The starting design is a nanobody (VHH) directed at a RelE/ParE family toxin of a type II toxin-antitoxin system from Fangia hongkongensis.

Target sequence: MIKTFKHKGLKQLWEHGVSRGVQQKHVEKLLSILTALDNISNEQEILTLFYRLRPHQLHGKRNSWALDVNGNWRLTFELIDGDVYIVDYRDYH

Starting nanobody: QVQLQESGGGLVQAGGSLRLSCTTSGLFFFRYILSWFRQAPGEEREFVGAILNVFGLTDYADSVKGRFTISRDNAKNTFYLQMNSLKTEDTAVYYCAANRRLKSVRKPKDGYWGQGTQVTVSS

Modelled complex:
């Protein structure tokens, strides 16, 4: 399950359906990704559910993952004991 | 406001094809796992298939594998059940469903259901 967010706008989108804090054109894809993240419990499910987003672990950070979502935009999170933490969404220009 | 609306049911001869549609409004389409179920008279509702993510990963009941295909049109907030090589045993009321948990997609206790559409396959 998703437990925490770093990105405030994404938290509002997920918890309350308020899209003001994210670009409107990203809303549908972000909601679908968050729905899948809320359902994972292990690393194999990351690879299975997000294979088109080039899932990869971040160097020097245990349990940290990145997804390539749109152009330079990446969604990052930590998977710890089947729960998802510190969900963030940033443009890596 | 969450509403699931099925369409496309009807009468078809065995060996024929039919496409069902399920449409919803707003962002609901993207927040839930979407699936098809069916119920024949006197039987329990059974799982037909589900679309598990936005990228088109699917899961099917063994009885329909190779004959039925689920797809989605994100621009129309619609997902489809394409039924080919229909058999008389496919006769049922078909329901679309939405639920939050992947692990319960085949036997949901909670969730949202459409009103159903009748499919009748004649010999």
């Amino acid at each position: 399950m998703i437990k925490t967010f770093k990105h405030k706008g994404l938290k509002q989108l997920w918890e309350h359906g308020v899209s003001r804090g994210v670009q409107q054109k990203h809303v549908e894809k972000l909601l679908s990704i968050l729905t899948a993240l809320d359902n994972i419990s292990n690393e194999q499910e990351i690879l299975t559910l997000f294979y088109r987003l080039r899932p990869h672990q971040l160097h020097g950070k245990r349990n940290s993952w990145a997804l390539d979502v749109n152009g330079n935009w990446r969604l990052t999170f930590e998977l710890i004991d089947g729960d998802v933490y510190i969900v963030d969404y940033r443009d890596y220009h | 406001q969450v509403q699931l609306q099925e369409s496309g049911g009807g009468l078809v001869q065995a060996g024929g094809s039919l496409r069902l549609s399920c449409t919803t409004s707003g962002l609901f389409f993207f927040r839930y796992i979407l699936s098809w179920f069916r119920q024949a008279p006197g039987e329990e509702r059974e799982f037909v298939g589900a679309i598990l993510n936005v990228f088109g990963l699917t899961d099917y009941a063994d009885s329909v594998k190779g004959r039925f295909t689920i797809s989605r049109d994100n621009a129309k907030n619609t997902f489809y059940l394409q039924m080919n090589s229909l058999k008389t045993e496919d006769t049922a009321v078909y329901y679309c469903a939405a639920n939050r948990r992947l692990k319960s997609v085949r036997k949901p206790k909670d969730g949202y259901w459409g009103q159903g559409t009748q499919v009748t396959v004649s010999s």

Residues are numbered sequentially along each chain, not by an antibody scheme. All structures and binding outcomes here are computed by a model, not measured.

The nanobody meets a largely helical surface with all three CDR loops. In CDR1, L27, F30 and R31 gather around target L31. F30 also touches target E28, R31 hydrogen-bonds to the backbone of target W14, and the backbones of both bond to target T35. In CDR2, V54 rests on target S32, and F55 lies against target K29 and L53. In CDR3, R100 and L102 make backbone hydrogen bonds to target N39, while R101 forms a salt bridge with target D38 and bonds to its backbone.

Each variant is compared with the baseline, the best design up to that point. Edits always refer to the nanobody.

## Variant 1

V54A is expected to give a weaker binder. Alanine lacks the methyl branches that valine sets against target S32, so lost packing is a plausible cause. The model cannot place the variant reliably, and the edit is dropped.

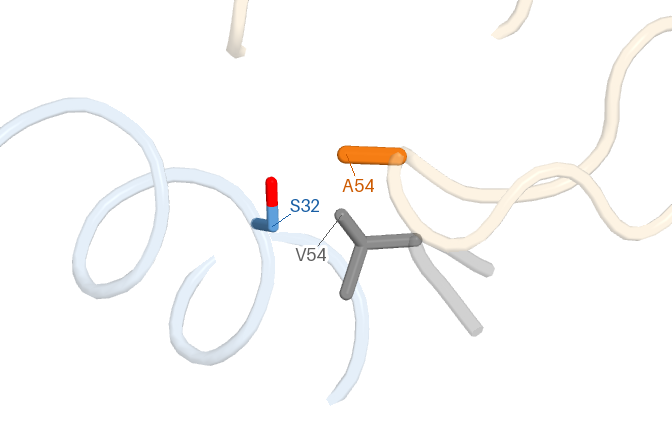
V54A beside target S32, with the old side chain in gray, the new one in orange and the target in blue. Dashes in these pictures mark polar contacts in a single prediction; the discussion ignores those that don't recur across predictions.

## Variant 2

With F30P+R31K+V54P, the modelled interface deteriorates. No dependable pose emerges, so the new contacts are unknown. Proline at position 30 removes both the ring lying on target E28 and L31 and the backbone NH, which may matter for the bond to target T35. The second proline constrains CDR2, and lysine changes the group facing target W14, but these effects cannot be separated.

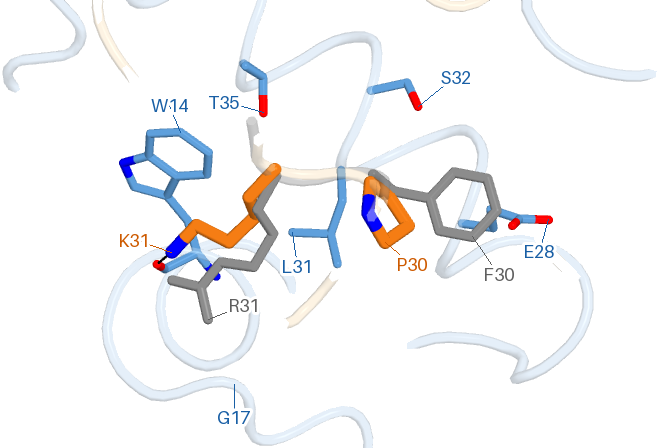
R31K and F30P near target W14, E28, L31 and T35.

## Variant 3

L27M+F30D+R100A is predicted to be severely damaging. Aspartate puts a negative charge where F30 lay against hydrophobic L31 and acidic E28 of the target, a likely mismatch. L27M alters another contact with target L31, and R100A removes a positive charge from CDR3. The pose is too uncertain to show which matters most.

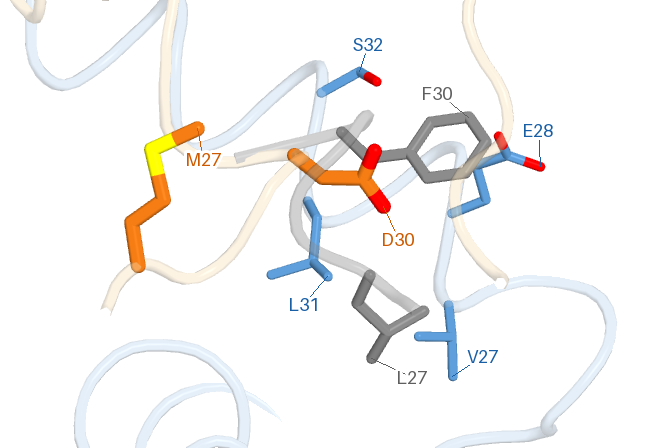
F30D and L27M near target V27, E28, L31 and S32.

## Variant 4

L27R+F30R+F55Y comes out far behind in the prediction. Two hydrophobic residues that covered target L31 become charged, which may be costly on a nonpolar patch, and the ring beside target L53 gains a hydroxyl. Without a credible pose, this explanation remains an inference.

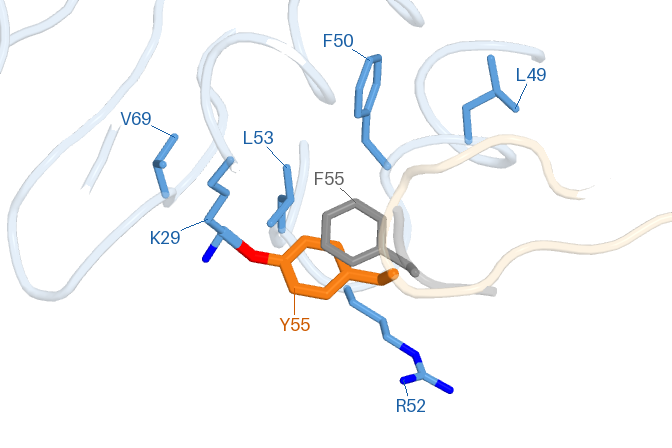
F55Y among target K29, L49, F50 and L53.

## Variant 5

The model expects F55G+L57M+R101F to bind more weakly. Glycine removes the CDR2 ring from target K29 and L53, and phenylalanine cannot reproduce the salt bridge from R101 to target D38. L57 only grazed target L49, so it has less to lose. The variant's own contacts are unresolved.

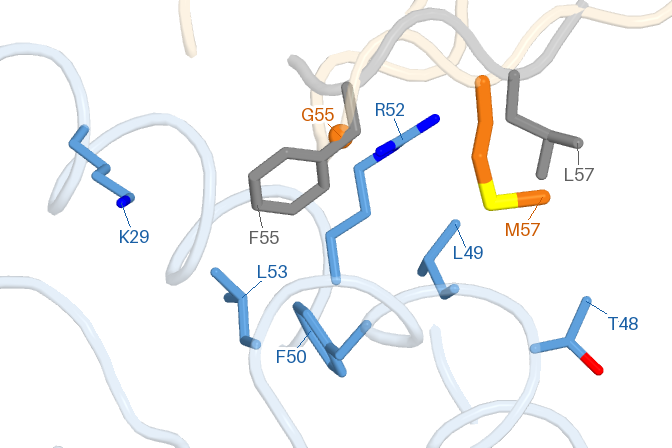
F55G and L57M near target K29, L49, F50 and L53.

## Variant 6

L102R alone is predicted to be damaging. In the baseline, this CDR3 leucine lies against target N39 and bonds to it through the backbone. Arginine could in principle do both, and with no reliable pose the contacts do not explain the loss.

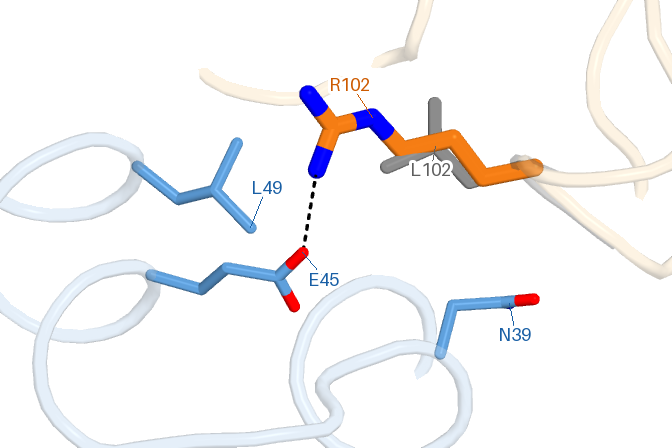
L102R near target N39, E45 and L49.

## Variant 7

F55W also falls behind in the prediction. Tryptophan keeps the aromatic character of the residue facing target K29 and L53, but its larger ring system may fit poorly there. The model finds no convincing placement, and the starting design remains the baseline.

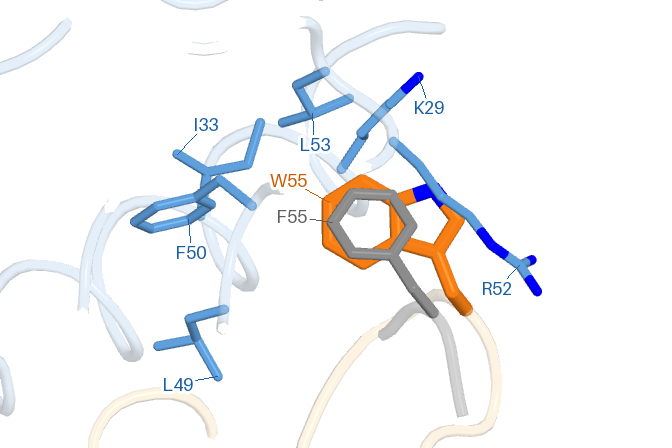
F55W among target K29, I33, L49, F50 and L53.

## Variant 8

R31K+L57W+L102R is expected to be a stronger binder and becomes the baseline. K31 keeps the hydrogen bond to the backbone of target W14 and now lies against that residue, giving up arginine's contacts with target L31 and T35. W57 offers a broad nonpolar face to target L49, which leucine scarcely reached. R102 retains the contacts with target N39 and adds a salt bridge to target E45.

CDR2 also engages further: L52 meets target A36, N53 bonds to the backbone of target S32, and F55 touches that serine. No edit can be credited alone. Since L102R was unfavorable by itself, its effect may depend on the other two.

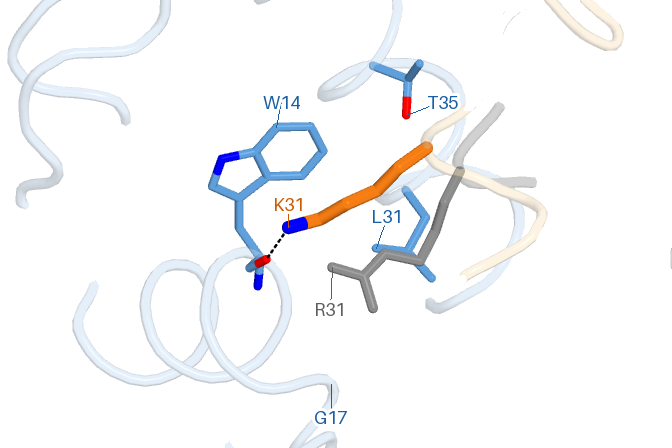
R31K near target W14, G17, L31 and T35.

## Variant 9

The modelled interface deteriorates sharply with F28Y+F30V+L52I. In CDR1, F28 sat against target G17 and L31, and F30 against target E28 and L31. An added hydroxyl and a shorter, branched side chain could disturb this cluster, while isoleucine reshapes the contact with target A36. No trustworthy pose is available to distinguish these possibilities.

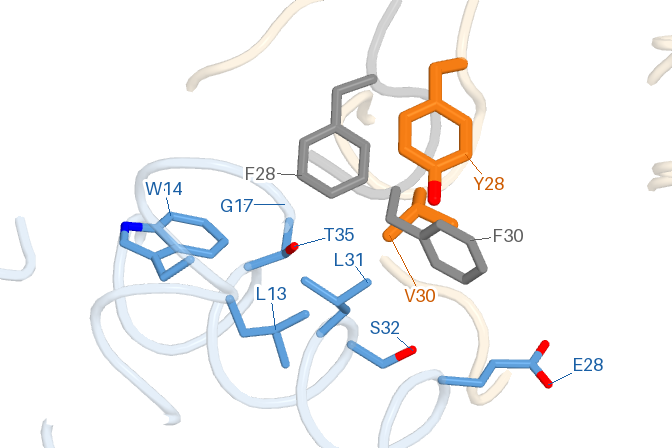
F30V and F28Y near target W14, G17, E28 and L31.

## Variant 10

K31E is predicted to be tolerated, with essentially no change, so the baseline keeps K31. Glutamate loses the contacts with target W14 but lies against target L31 and makes a backbone bond to target T35. Meanwhile, F30 loses touch with target L31. The neutral result of a charge reversal suggests that position 31 can trade one set of contacts for another.

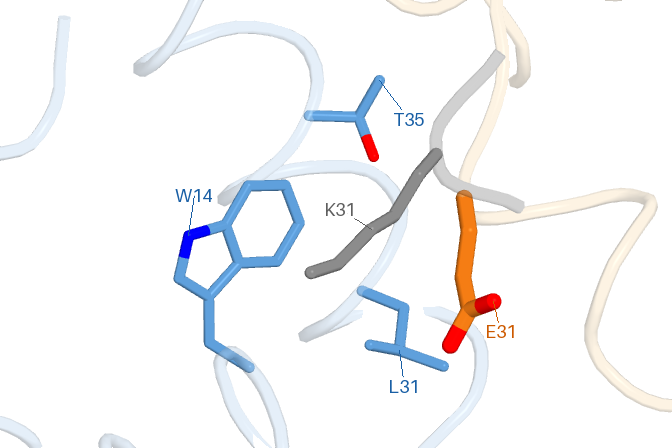
K31E near target W14, L31 and T35.

## Variant 11

F30Y+W57I+R101Y is expected to be a weaker binder. Isoleucine offers target L49 less surface than tryptophan, and the ring at position 30 becomes more polar. Tyrosine cannot replace the charge pairing with target D38 made by R101, which also touched target M1. The pose is uncertain, and any of these edits could contribute.

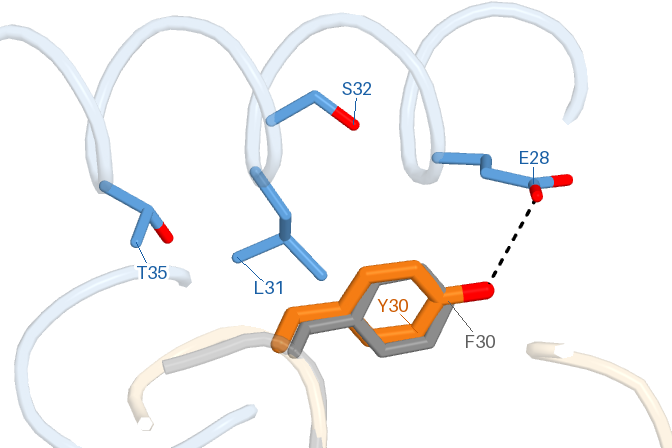
F30Y near target E28, L31, S32 and T35.

## Variant 12

F30M comes out ahead in the prediction and is carried forward. Methionine keeps the contact with target L31 and the backbone bond to target T35, while shifting from target E28 toward S32. W57 additionally reaches target N39. A flexible, unbranched hydrophobic chain may follow this helix surface better than a rigid ring.

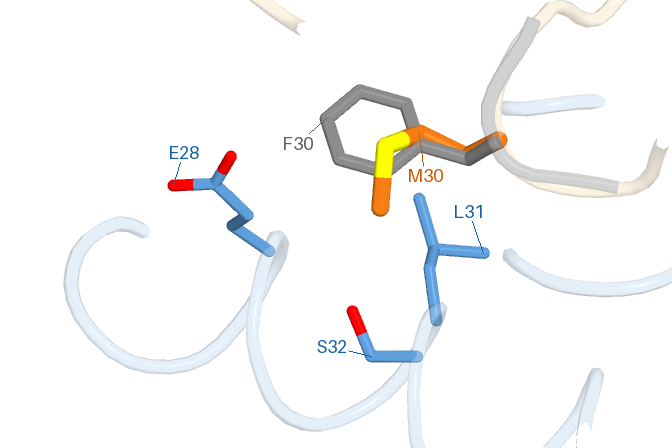
F30M near target E28, L31 and S32.

## Variant 13

I33R+F55Y+R102K is predicted to be highly damaging. In the baseline, F55 nestles among target S32, I33, F50 and L53, a mostly nonpolar site that may accommodate a hydroxyl poorly. The nanobody's own I33, in CDR1, only brushed target N39 and now becomes long and charged. Lysine keeps the charge at position 102 but may reach target E45 less well. No reliable pose tests these ideas.

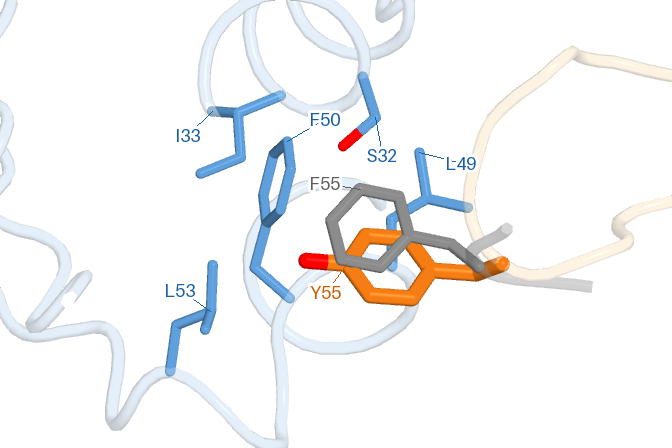
F55Y among target S32, I33, L49, F50 and L53.

## Variant 14

With N53P+V54W+D110N, the modelled interface improves, and all three edits enter the baseline. V54 had only marginal contact with target S32, whereas W54 spreads across target S32, T35, A36 and N39. Their small or polar side chains plausibly leave room for a flat indole along the helix. P53 exchanges asparagine's bond to the backbone of target S32 for packing on target T35. Position 110, in CDR3, makes no persistent contact before or after.

Nearby, M30 reaches target E28, K31 touches target T35, and the F55 backbone bonds to target S32. The bond from M30 to target T35 disappears, as do the contacts of L52 with target A36 and W57 with target N39. W54 is the most visible gain, though this variant does not isolate it.

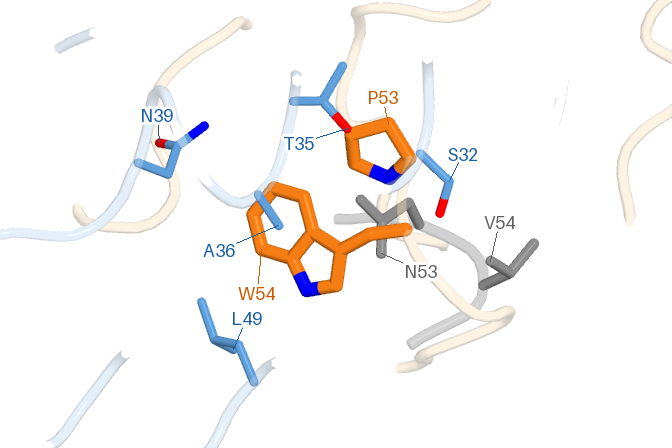
V54W and N53P near target S32, T35, A36 and N39.

## Variant 15

K31N+P53R+R101Y is expected to be a much weaker binder. Asparagine may be too short to reach the backbone of target W14, arginine replaces the compact proline on target T35, and the salt bridge from R101 to target D38 is no longer possible. The model gives no settled pose, so the loss belongs to the set as a whole.

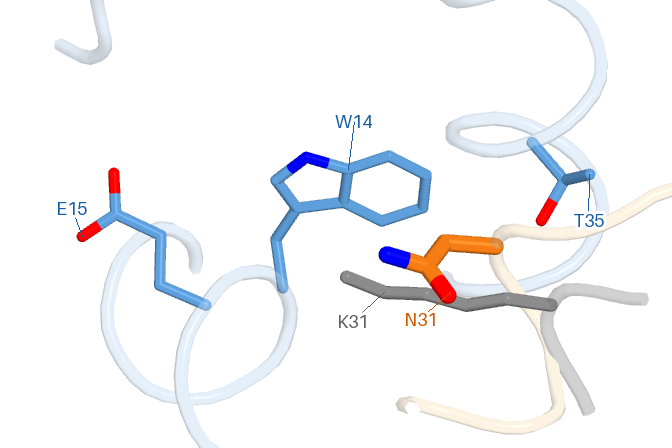
K31N near target W14, E15 and T35.

## Variant 16

M30Y+W54A+R101Y lands far behind in the prediction. Y30 keeps the packing on target E28 and L31 and adds hydrogen bonds to target E28 and T35. However, A54 hardly reaches target S32, and Y101 trades the interactions with target D38 for a glancing contact with target N39.

K31 also leaves target T35, and F55 loses its bond to target S32. New contacts from L52 to target N39 and F55 to target L49 do not compensate. The losses at positions 54 and 101 are the likeliest causes.

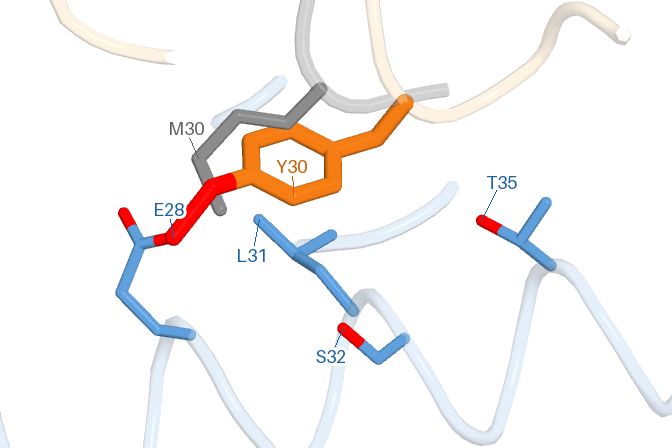
M30Y near target E28, L31, S32 and T35.

## Variant 17

W54L is predicted to be strongly damaging. Leucine still touches target S32 but leaves T35, A36 and N39. As in the previous variant, K31 loses target T35 and F55 loses its bond to target S32, although M30 regains its backbone bond to target T35. This single edit suggests that hydrophobicity alone is insufficient here, and that the breadth of tryptophan matters.

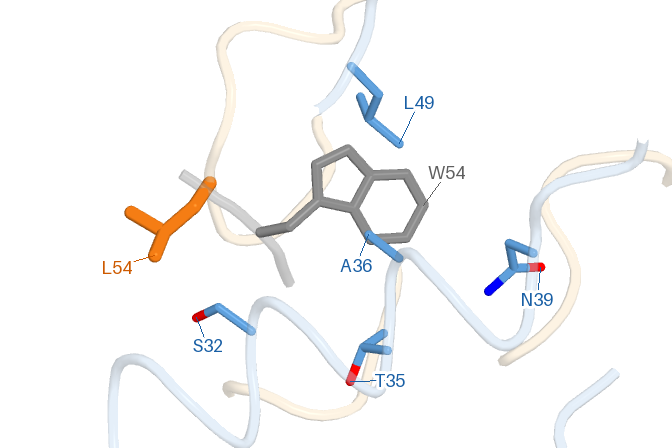
W54L near target S32, T35, A36 and N39.

## Variant 18

L34Y leaves predicted binding about the same and is not retained. Neither side chain at this CDR1 position holds a steady contact with the target. F55 loses its packing on target S32, with little apparent consequence.

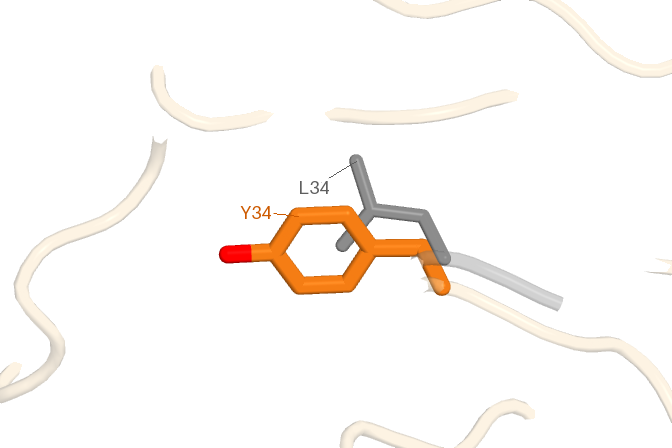
L34Y, with no target residue close enough to be drawn.

## What the predictions favor

The best design is variant 14, which carries F30M+R31K+N53P+V54W+L57W+L102R+D110N relative to the start. It is predicted to be a much stronger binder than the starting design, and its interface is modelled with confidence.

Final nanobody: QVQLQESGGGLVQAGGSLRLSCTTSGLFFMKYILSWFRQAPGEEREFVGAILPWFGWTDYADSVKGRFTISRDNAKNTFYLQMNSLKTEDTAVYYCAANRRRKSVRKPKNGYWGQGTQVTVSS

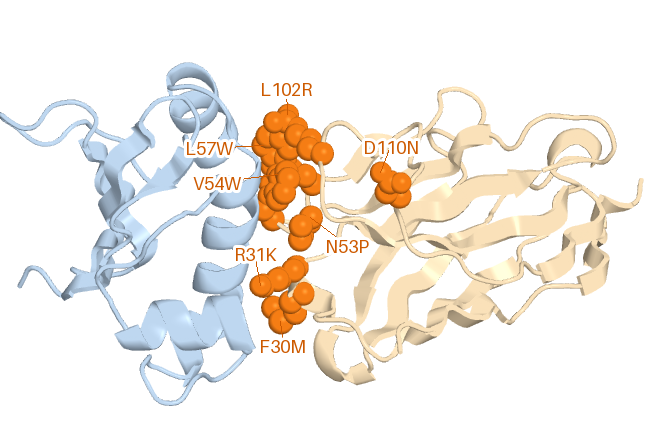
The final complex, with the target in pale blue, the nanobody in pale orange and side chains that differ from the start as orange spheres.

The predictions favor broad packing along the target helix from E28 to N39. The clearest preferences, supported by single edits, are tryptophan over leucine at nanobody position 54 and methionine over phenylalanine at position 30. F28 joins M30 in covering target L31. Phenylalanine suits position 55, against target I33, F50 and L53, with P53 on target T35 and W57 on target L49 completing the CDR2 surface.

In CDR3, the favored design pairs R100 and R101 with target D38 and bonds the backbones of R100 and R102 to target N39. Every variant replacing R101 comes out behind, although each carries other edits. Arginine at position 102 is favorable only as part of a combination, and its salt bridge to target E45 is not among the final contacts. Position 31 is more permissive, accepting lysine or glutamate in the background tested, and position 34 tolerates tyrosine.

The predictions argue against shrinking position 54 or enlarging F55 to tryptophan. With less certainty, because the edits came in groups, they also discourage charges at positions 27 and 30, tyrosine or glycine at position 55, and removal of the positive charge facing target D38.